The target was an SRCR domain-containing protein from an unclassified Streptomyces, possibly a single domain of it.

Target sequence: MASSIPEGTTSPAGLETELDRIEHALATGRLTTLTGTGGAGRTLLAIHAAGRVRSLYRDGVRWADLAPVHDDELLLATVCEAVGLGGRTRRGPVEALVEVVCEGLAEMHLLLVLDSCEHVRPGCAHLLGEILTTSPGLTVLATSGQPLGVRGEQCVGVLGAGADPGPGPRPPR

Starting minibinder sequence: GKVYMLMAVPKDAPDDDDEEYYGYNEVLEVVETEKELKKVKKKHKKYAKDRGLKLRVKIFEYDQ

Modelled complex:
């Protein structure tokens, strides 16, 4: 009996295969980056993945929205705040903020979502290179149009699920 | 369609998405209906209150 490969036939959400790939990458690595076109589709998948895996992380899931972040000091402050280490918005030397994040995360078991890394990719790569080395319980899910370029990064290409914003009007902010 | 992300945030965080928010942001649930959203808000109300946090909902709209 020959099985046919289903074409155009998936679950009603159309996302399950991609979510399974993301969950597998999160289980087998420490940094997974959703790449490809259609930024709204990458964010949608990150949201669903975070919801699916939330219970696996003792210290929970933290979400850092990086779409409006265009400089490294704000990037580090945003991450520091998102994981509960800053207590307030801070701007300061990049090296000092990286040390705060590394020390604070060293004993945590959490998923950190870095959504929309496009504007600060080199800063993300530097930060992740540091914190993934020092924080063995940290797992990162990033979204970016292109890979971050971090050692051990697993890229999952996203081919525009139904969340791709196509030619329609842009949503208001 | 819509997806709802329920979060725990500091009490002084903005209530709506018009302001960019860079503070503490713990994802509690992701659901696809308002019925489910009401249910999970009740589920996590005590957790947030006990930690001095409030619940915030971010809505993501998508085609199909």
């Amino acid at each position: 009996m020959a099985s046919s490969i289903p074409e155009g036939t998936t679950s009603p959400a159309g996302l399950e295969t991609e979510l399974d790939r993301i969950e597998h990458a999160l289980a087998t690595g420490r940094l997974t980056t959703l790449t490809g076109t259609g930024g709204a589709g990458r964010t949608l998948l990150a949201i669903h993945a975070a919801g699916r895996v939330r219970s696996l992380y003792r210290d929970g899931v933290r979400w850092a929205d990086l779409a409006p972040v265009h400089d490294d000091e704000l990037l580090l402050a945003t991450v520091c705040e998102a994981v509960g280490l800053g207590g307030r918005t801070r701007r300061g030397p990049v090296e000092a903020l990286v040390e705060v994040v590394c020390e604070g995360l060293a004993e945590m078991h959490l998923l950190l979502v870095l959504d929309s890394c496009e504007h600060v990719r080199p800063g993300c790569a530097h930060l992740l290179g540091e914190i993934l080395t020092t924080s063995p319980g940290l797992t990162v899910l990033a979204t970016s149009g292109q890979p971050l370029g971090v050692r051990g990064e697993q890229c999952v290409g996203v081919l525009g699920a139904g969340a791709d914003p196509g030619p329609g009007p842009r949503p208001p902010r | 369609g819509k997806v709802y992300m329920l979060m725990a945030v500091p009490k002084d965080a903005p209530d709506d998405d018009d302001e960019e928010y860079y503070g503490y942001n713990e994802v509690l649930e992701v659901v696809e209906t308002e019925k489910e959203l009401k249910k999970v808000k009740k589920k996590h109300k005590k957790y947030a209150k006990d930690r001095g946090l409030k619940l915030r909902v971010k809505i993501f709209e998508y085609d199909q």

All structures and binding outcomes described here were computed, and none was measured.

## Design 1: E26K and L28I

Both swaps lay in the binder's second strand, where E26 grazed target G60, V61 and R62, and the L28 backbone hydrogen-bonded to target R54. Predicted binding was sharply reduced relative to the starting parent, which was kept. I28 preserved the bond, but K26 lay against target R62 and binder Y24 lost its backbone bond to target E81. Repulsion between lysine and arginine may have displaced the binder.

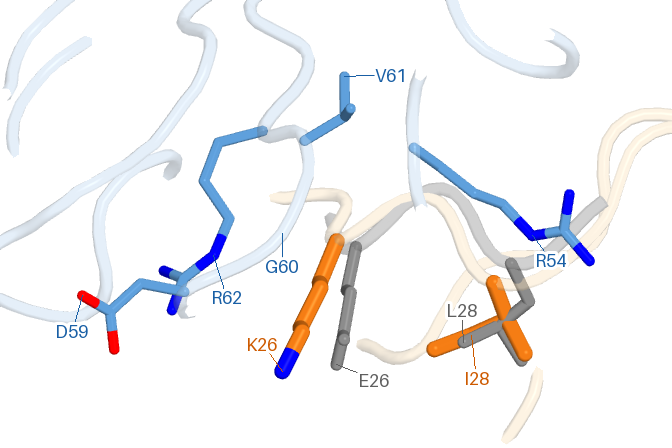
E26K and L28I near target R54, V61 and R62, with old side chains gray, new ones orange and target residues blue. These views use one predicted model apiece and draw its polar contacts as dashes; the description keeps to bonds found in a majority of the models.

## Design 2: G23K and E26K

E26K was next paired with a swap at loop residue G23, which skimmed target E81 and A82. This design was predicted to bind far more weakly. K23 reached target D65, K26 again met R62, and binder Y24 again lost its backbone bond, strengthening the suspicion against lysine at 26.

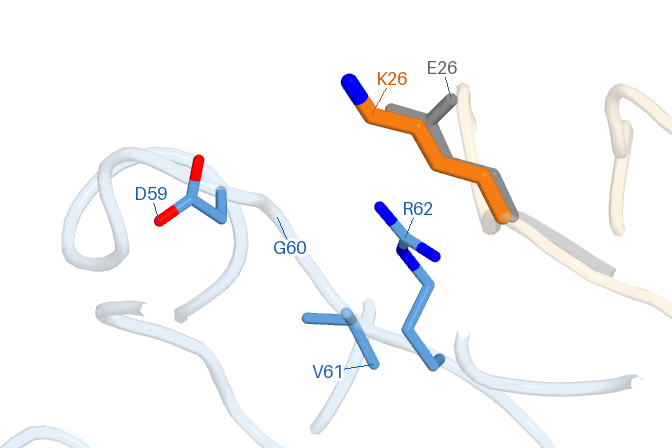
E26K beside target D59, G60, V61 and R62.

## Design 3: Y24D and D63I

Loop residue Y24 rested against target R62 and G84 and shared a backbone hydrogen bond with E81, while binder D63 made no stable contact. Predicted binding was reduced. D24 kept only glancing contacts and I63 stayed uninvolved, suggesting that a short acid near target E81 replaced the ring poorly.

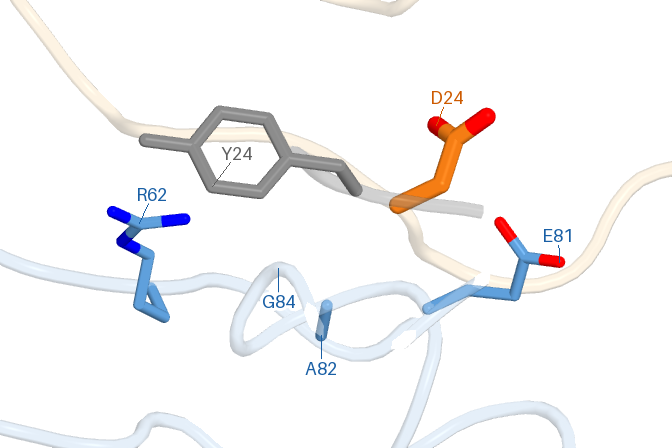
Y24D with target R62, E81, A82 and G84.

## Design 4: Y22Q and E29D

The binder's loop residue Y22 lay against target P68 and T78, and strand residue E29 brushed R54. Predicted binding was improved, and this design became the parent. The binder repositioned, with Q22 hydrogen-bonding to the target D65 backbone and D29 forming a salt bridge with R54. Either polar contact could have contributed.

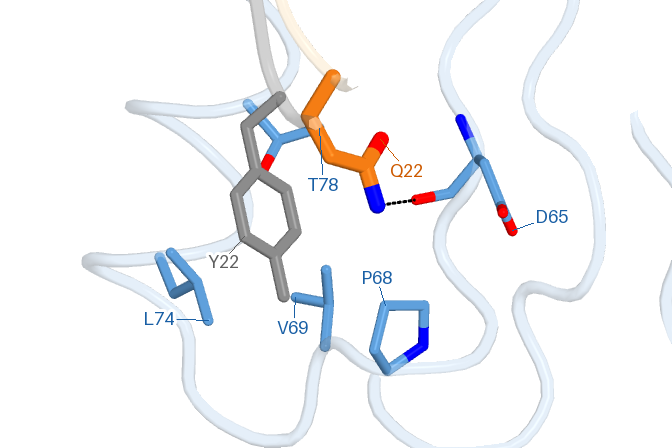
Y22Q near target D65, P68 and T78.

## Design 5: G23N and V30I

G23 lightly touched target E81 and A82, while V30, in the second strand, sat against target helix residues I47 and G51. The pair was predicted to bind much more weakly. N23 met target E81, I30 added A50, and binder N25 lost contacts with target R62 and W63. Extra bulk at either site may have unseated the binder.

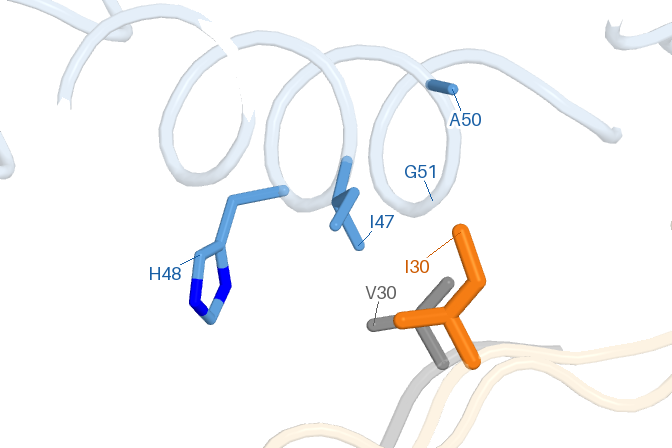
V30I against target I47, H48, A50 and G51.

## Design 6: Y24V and Y62H

In this parent, Y24 hydrogen-bonded to target R62 and E81 and contacted V83 and G84. Binder Y62, in the third strand, touched target L44. Predicted binding was reduced. H62 still met L44, but V24 lost V83, G84 and the hydrogen bond to R62, perhaps because valine was too short.

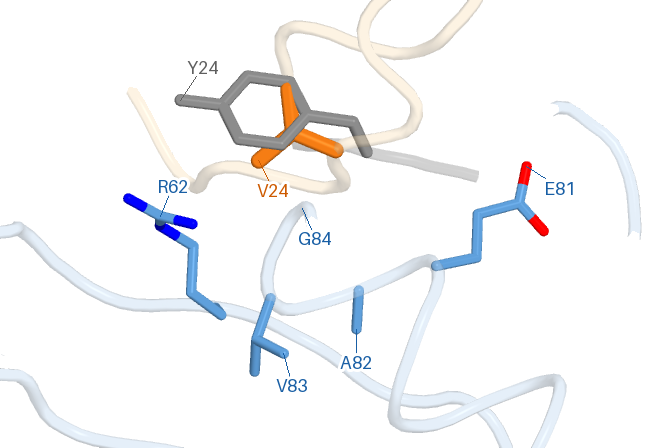
Y24V near target R62, E81, V83 and G84.

## Design 7: K11L and F60H

Binder K11 had no lasting target contact, whereas F60, in the third strand, leaned on target helix residues T43 and I47. Predicted binding was essentially unchanged, and the parent stayed. H60 kept both contacts and added L44, so a smaller, more polar ring appeared acceptable.

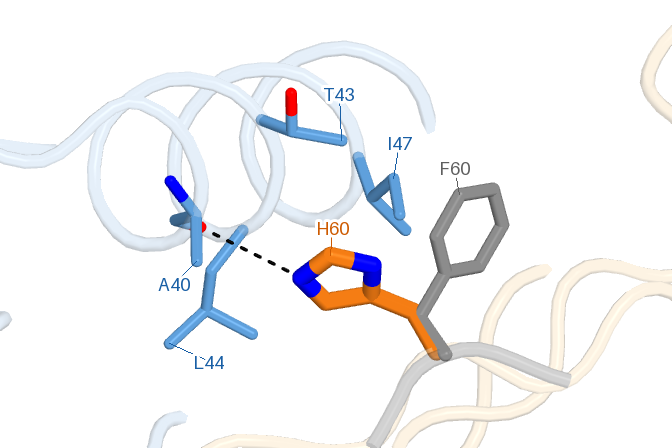
F60H beside target A40, T43, L44 and I47.

## Design 8: Y24R and Y62H

These swaps again replaced the tyrosines facing target R62 and G84 (Y24) and L44 (Y62). The design was predicted to bind about as tightly as the parent, which was retained. R24 held the backbone bond to target E81 and reached G84. Only position 24 differed from design 6, so arginine outperformed valine, plausibly through its length.

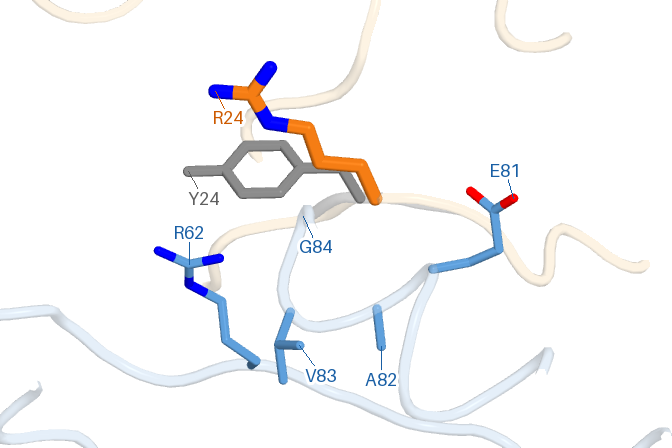
Y24R near target R62, E81 and G84.

## Design 9: V27A and E32R

Strand residue V27 paired with target V61 through backbone and side-chain contacts, and loop residue E32 lay against target H48. Predicted binding was greatly reduced. A27 kept the pairing, but R32 only grazed target L15 and H48, suggesting that a long cation fitted poorly there.

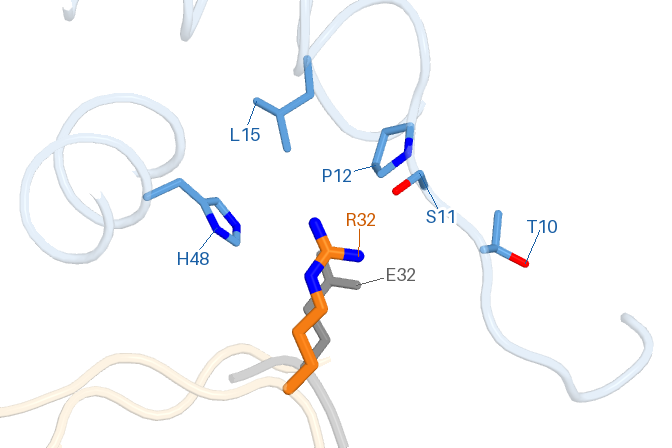
E32R near target P12, L15 and H48.

## Design 10: E26K and E32K

Lysines replaced the binder glutamates beside target R62 (E26) and H48 (E32). The design was predicted to bind far more weakly. No reliable bound arrangement emerged, so new contacts could not be assigned, although the loss agreed with earlier designs carrying positive charge at these positions.

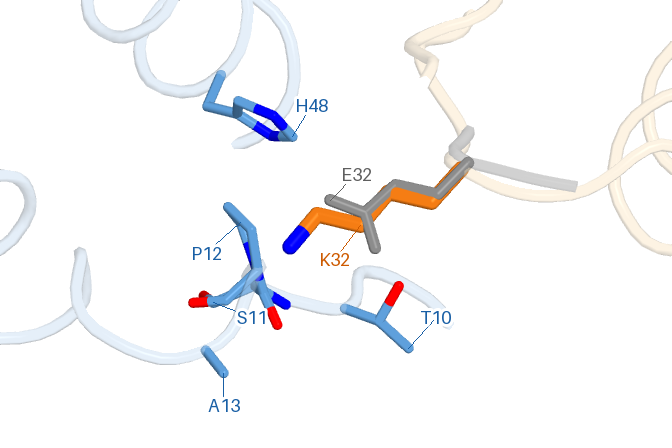
E32K, overlaid on the parent's pose, near target P12 and H48.

## Design 11: E36M and F60Y

Binder helix residue E36 had no persistent target contact, and F60 touched target T43 and I47. These swaps left predicted binding about the same and were not carried forward. Y60 kept both contacts, again suggesting tolerance for different rings.

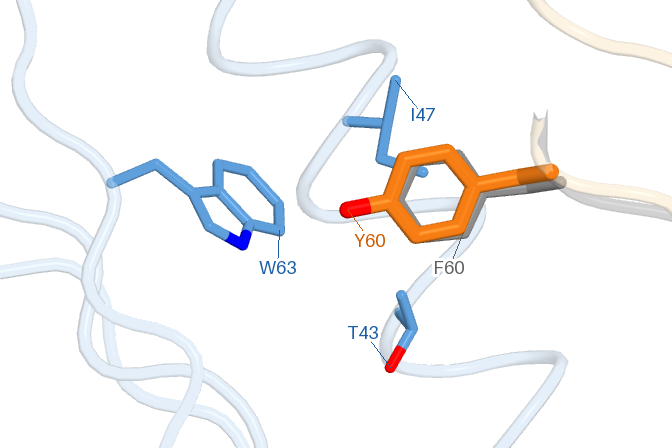
F60Y with target T43, I47 and W63.

## Design 12: Q22E and Y24A

Binder Q22 bonded to the target D65 backbone, while Y24 spanned target R62, E81, V83 and G84. A large reduction in predicted binding followed. Both new residues made only faint contacts, and binder N25 lost target W63. Glutamate lacks the amide's hydrogen-bond donor and alanine lacks reach, so either could have been responsible.

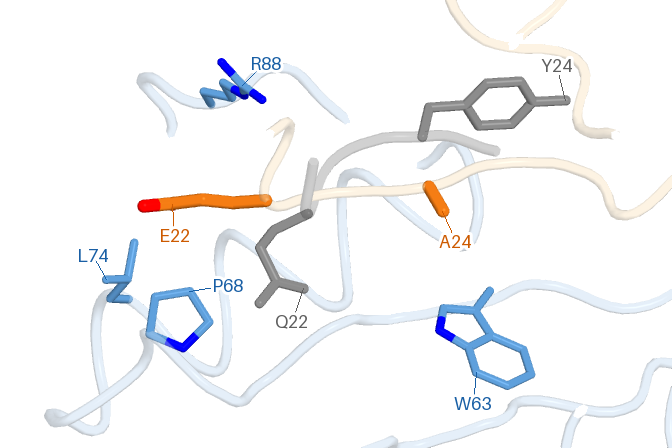
Y24A and Q22E near target W63, P68, L74 and R88, with the old binder overlaid on the new pose.

## Design 13: E20P and F60H

Loop residue E20 had no regular target contact, while F60 rested on target T43 and I47. This design was predicted to bind more tightly and became the parent. H60 hydrogen-bonded to the target A40 backbone and contacted A40, T43, L44 and I47. Since F60H had brought no gain in design 7, P20 may have helped indirectly, perhaps by stiffening its loop.

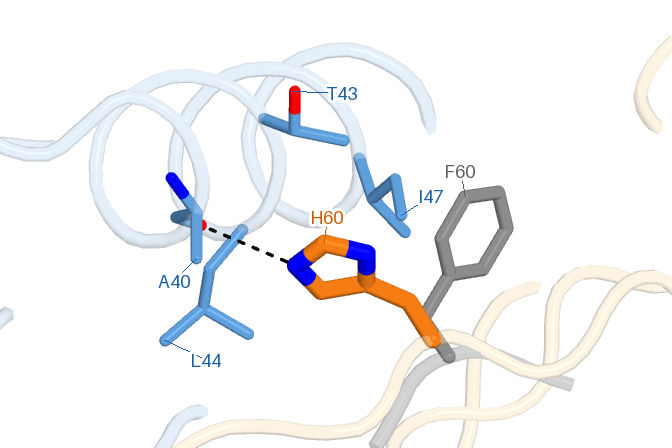
F60H among target A40, T43, L44 and I47.

## Design 14: G23R and V31I

G23 skimmed target E81 and A82, and binder strand residue V31 made no consistent contact. Predicted binding was strongly reduced. R23 merely brushed E81, while binder Q22 and N25 lost their bonds to the target D65 and W63 backbones. As in designs 2 and 5, the loop may have needed glycine's small size or flexibility.

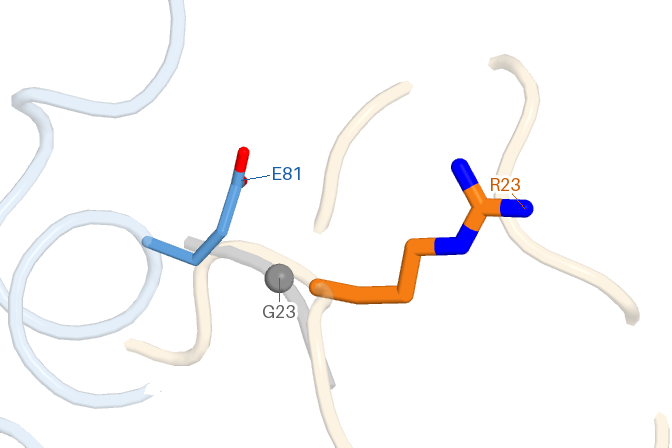
G23R beside target E81.

## Design 15: V30L and Y62L

Binder V30 sat against target I47 and G51, and Y62 against L44. Much weaker binding was predicted. L62 retained its contact, but L30 lost G51, binder V3 lost target I47 and H48, and H60 lost its hydrogen bond. As in design 5, position 30 may have been too cramped for a larger residue.

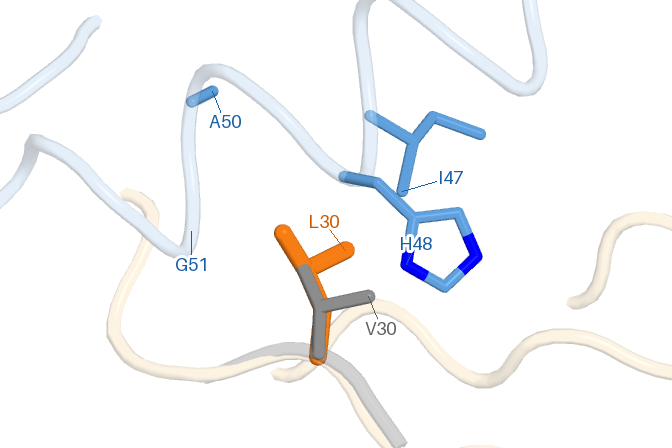
V30L near target I47, H48, A50 and G51.

## Design 16: E26N and D29Q

E26 grazed target G60, V61 and R62, and D29 by now only brushed target R54. Predicted binding was practically unchanged, so the parent remained. N26 hydrogen-bonded to R62 and the V61 backbone, while Q29 made no stable contact. Position 26 therefore seemed not to require an acid.

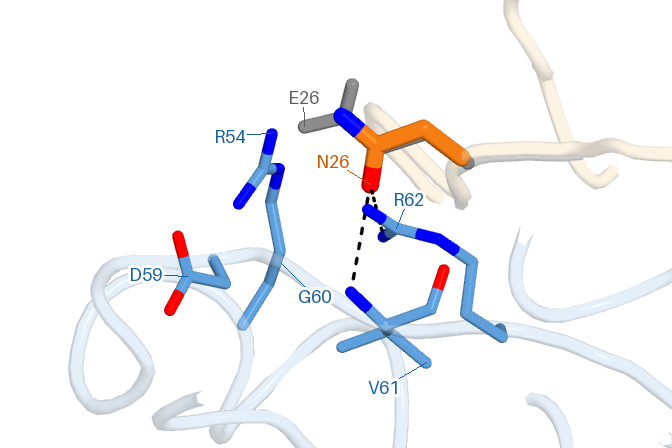
E26N beside target G60, V61 and R62.

## Design 17: D29Y and E32L

Binder D29 lay at the edge of target R54, and E32 hydrogen-bonded to target H48. The design was predicted to bind far more weakly. Y29 met target E7, and L32 touched T10, S11, P12 and H48 but could not form the hydrogen bond, which may explain part of the loss.

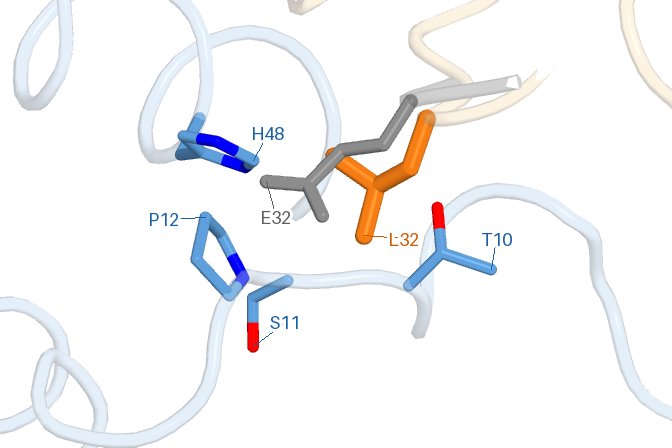
E32L near target T10, S11, P12 and H48.

## What the target favored

Design 13 was the best overall, carrying E20P, Y22Q, E29D and F60H, and was predicted to bind more tightly than the starting minibinder.

Final sequence: GKVYMLMAVPKDAPDDDDEPYQGYNEVLDVVETEKELKKVKKKHKKYAKDRGLKLRVKIHEYDQ

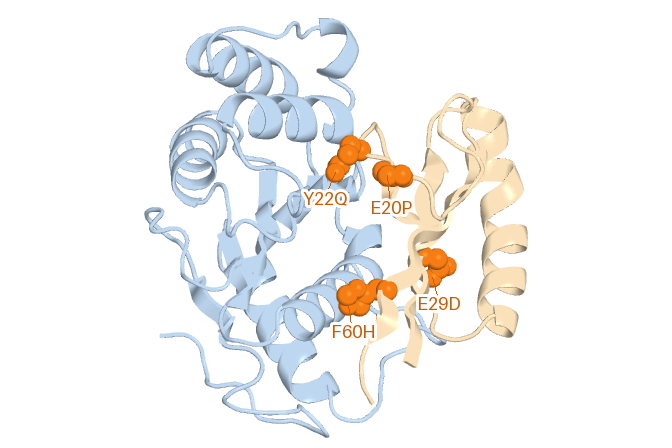
The final complex, with the target pale blue, the binder pale orange and side chains that differ from the start as orange spheres.

The modelled interface had two main parts. Binder V3, M5, V30, E32, H60 and Y62 covered the target helix around L44, I47 and H48. Binder Q22, Y24, N25, V27 and L28 hydrogen-bonded to the target's V61 to D65 strand and to R54 and E81, largely through backbone atoms.

With the caveat that swaps always came in pairs, the predictions favored glutamine at binder position 22, glycine at 23, a long side chain such as tyrosine or arginine at 24, and an acid or neutral amide at 26. Against the helix, they favored compact valine at 30, glutamate at 32 and a ring at 60, with histidine able to add a hydrogen bond. They disfavored any side chain tried at 23, short residues at 24, lysine at 26, extra bulk at 30, and basic residues or leucine at 32.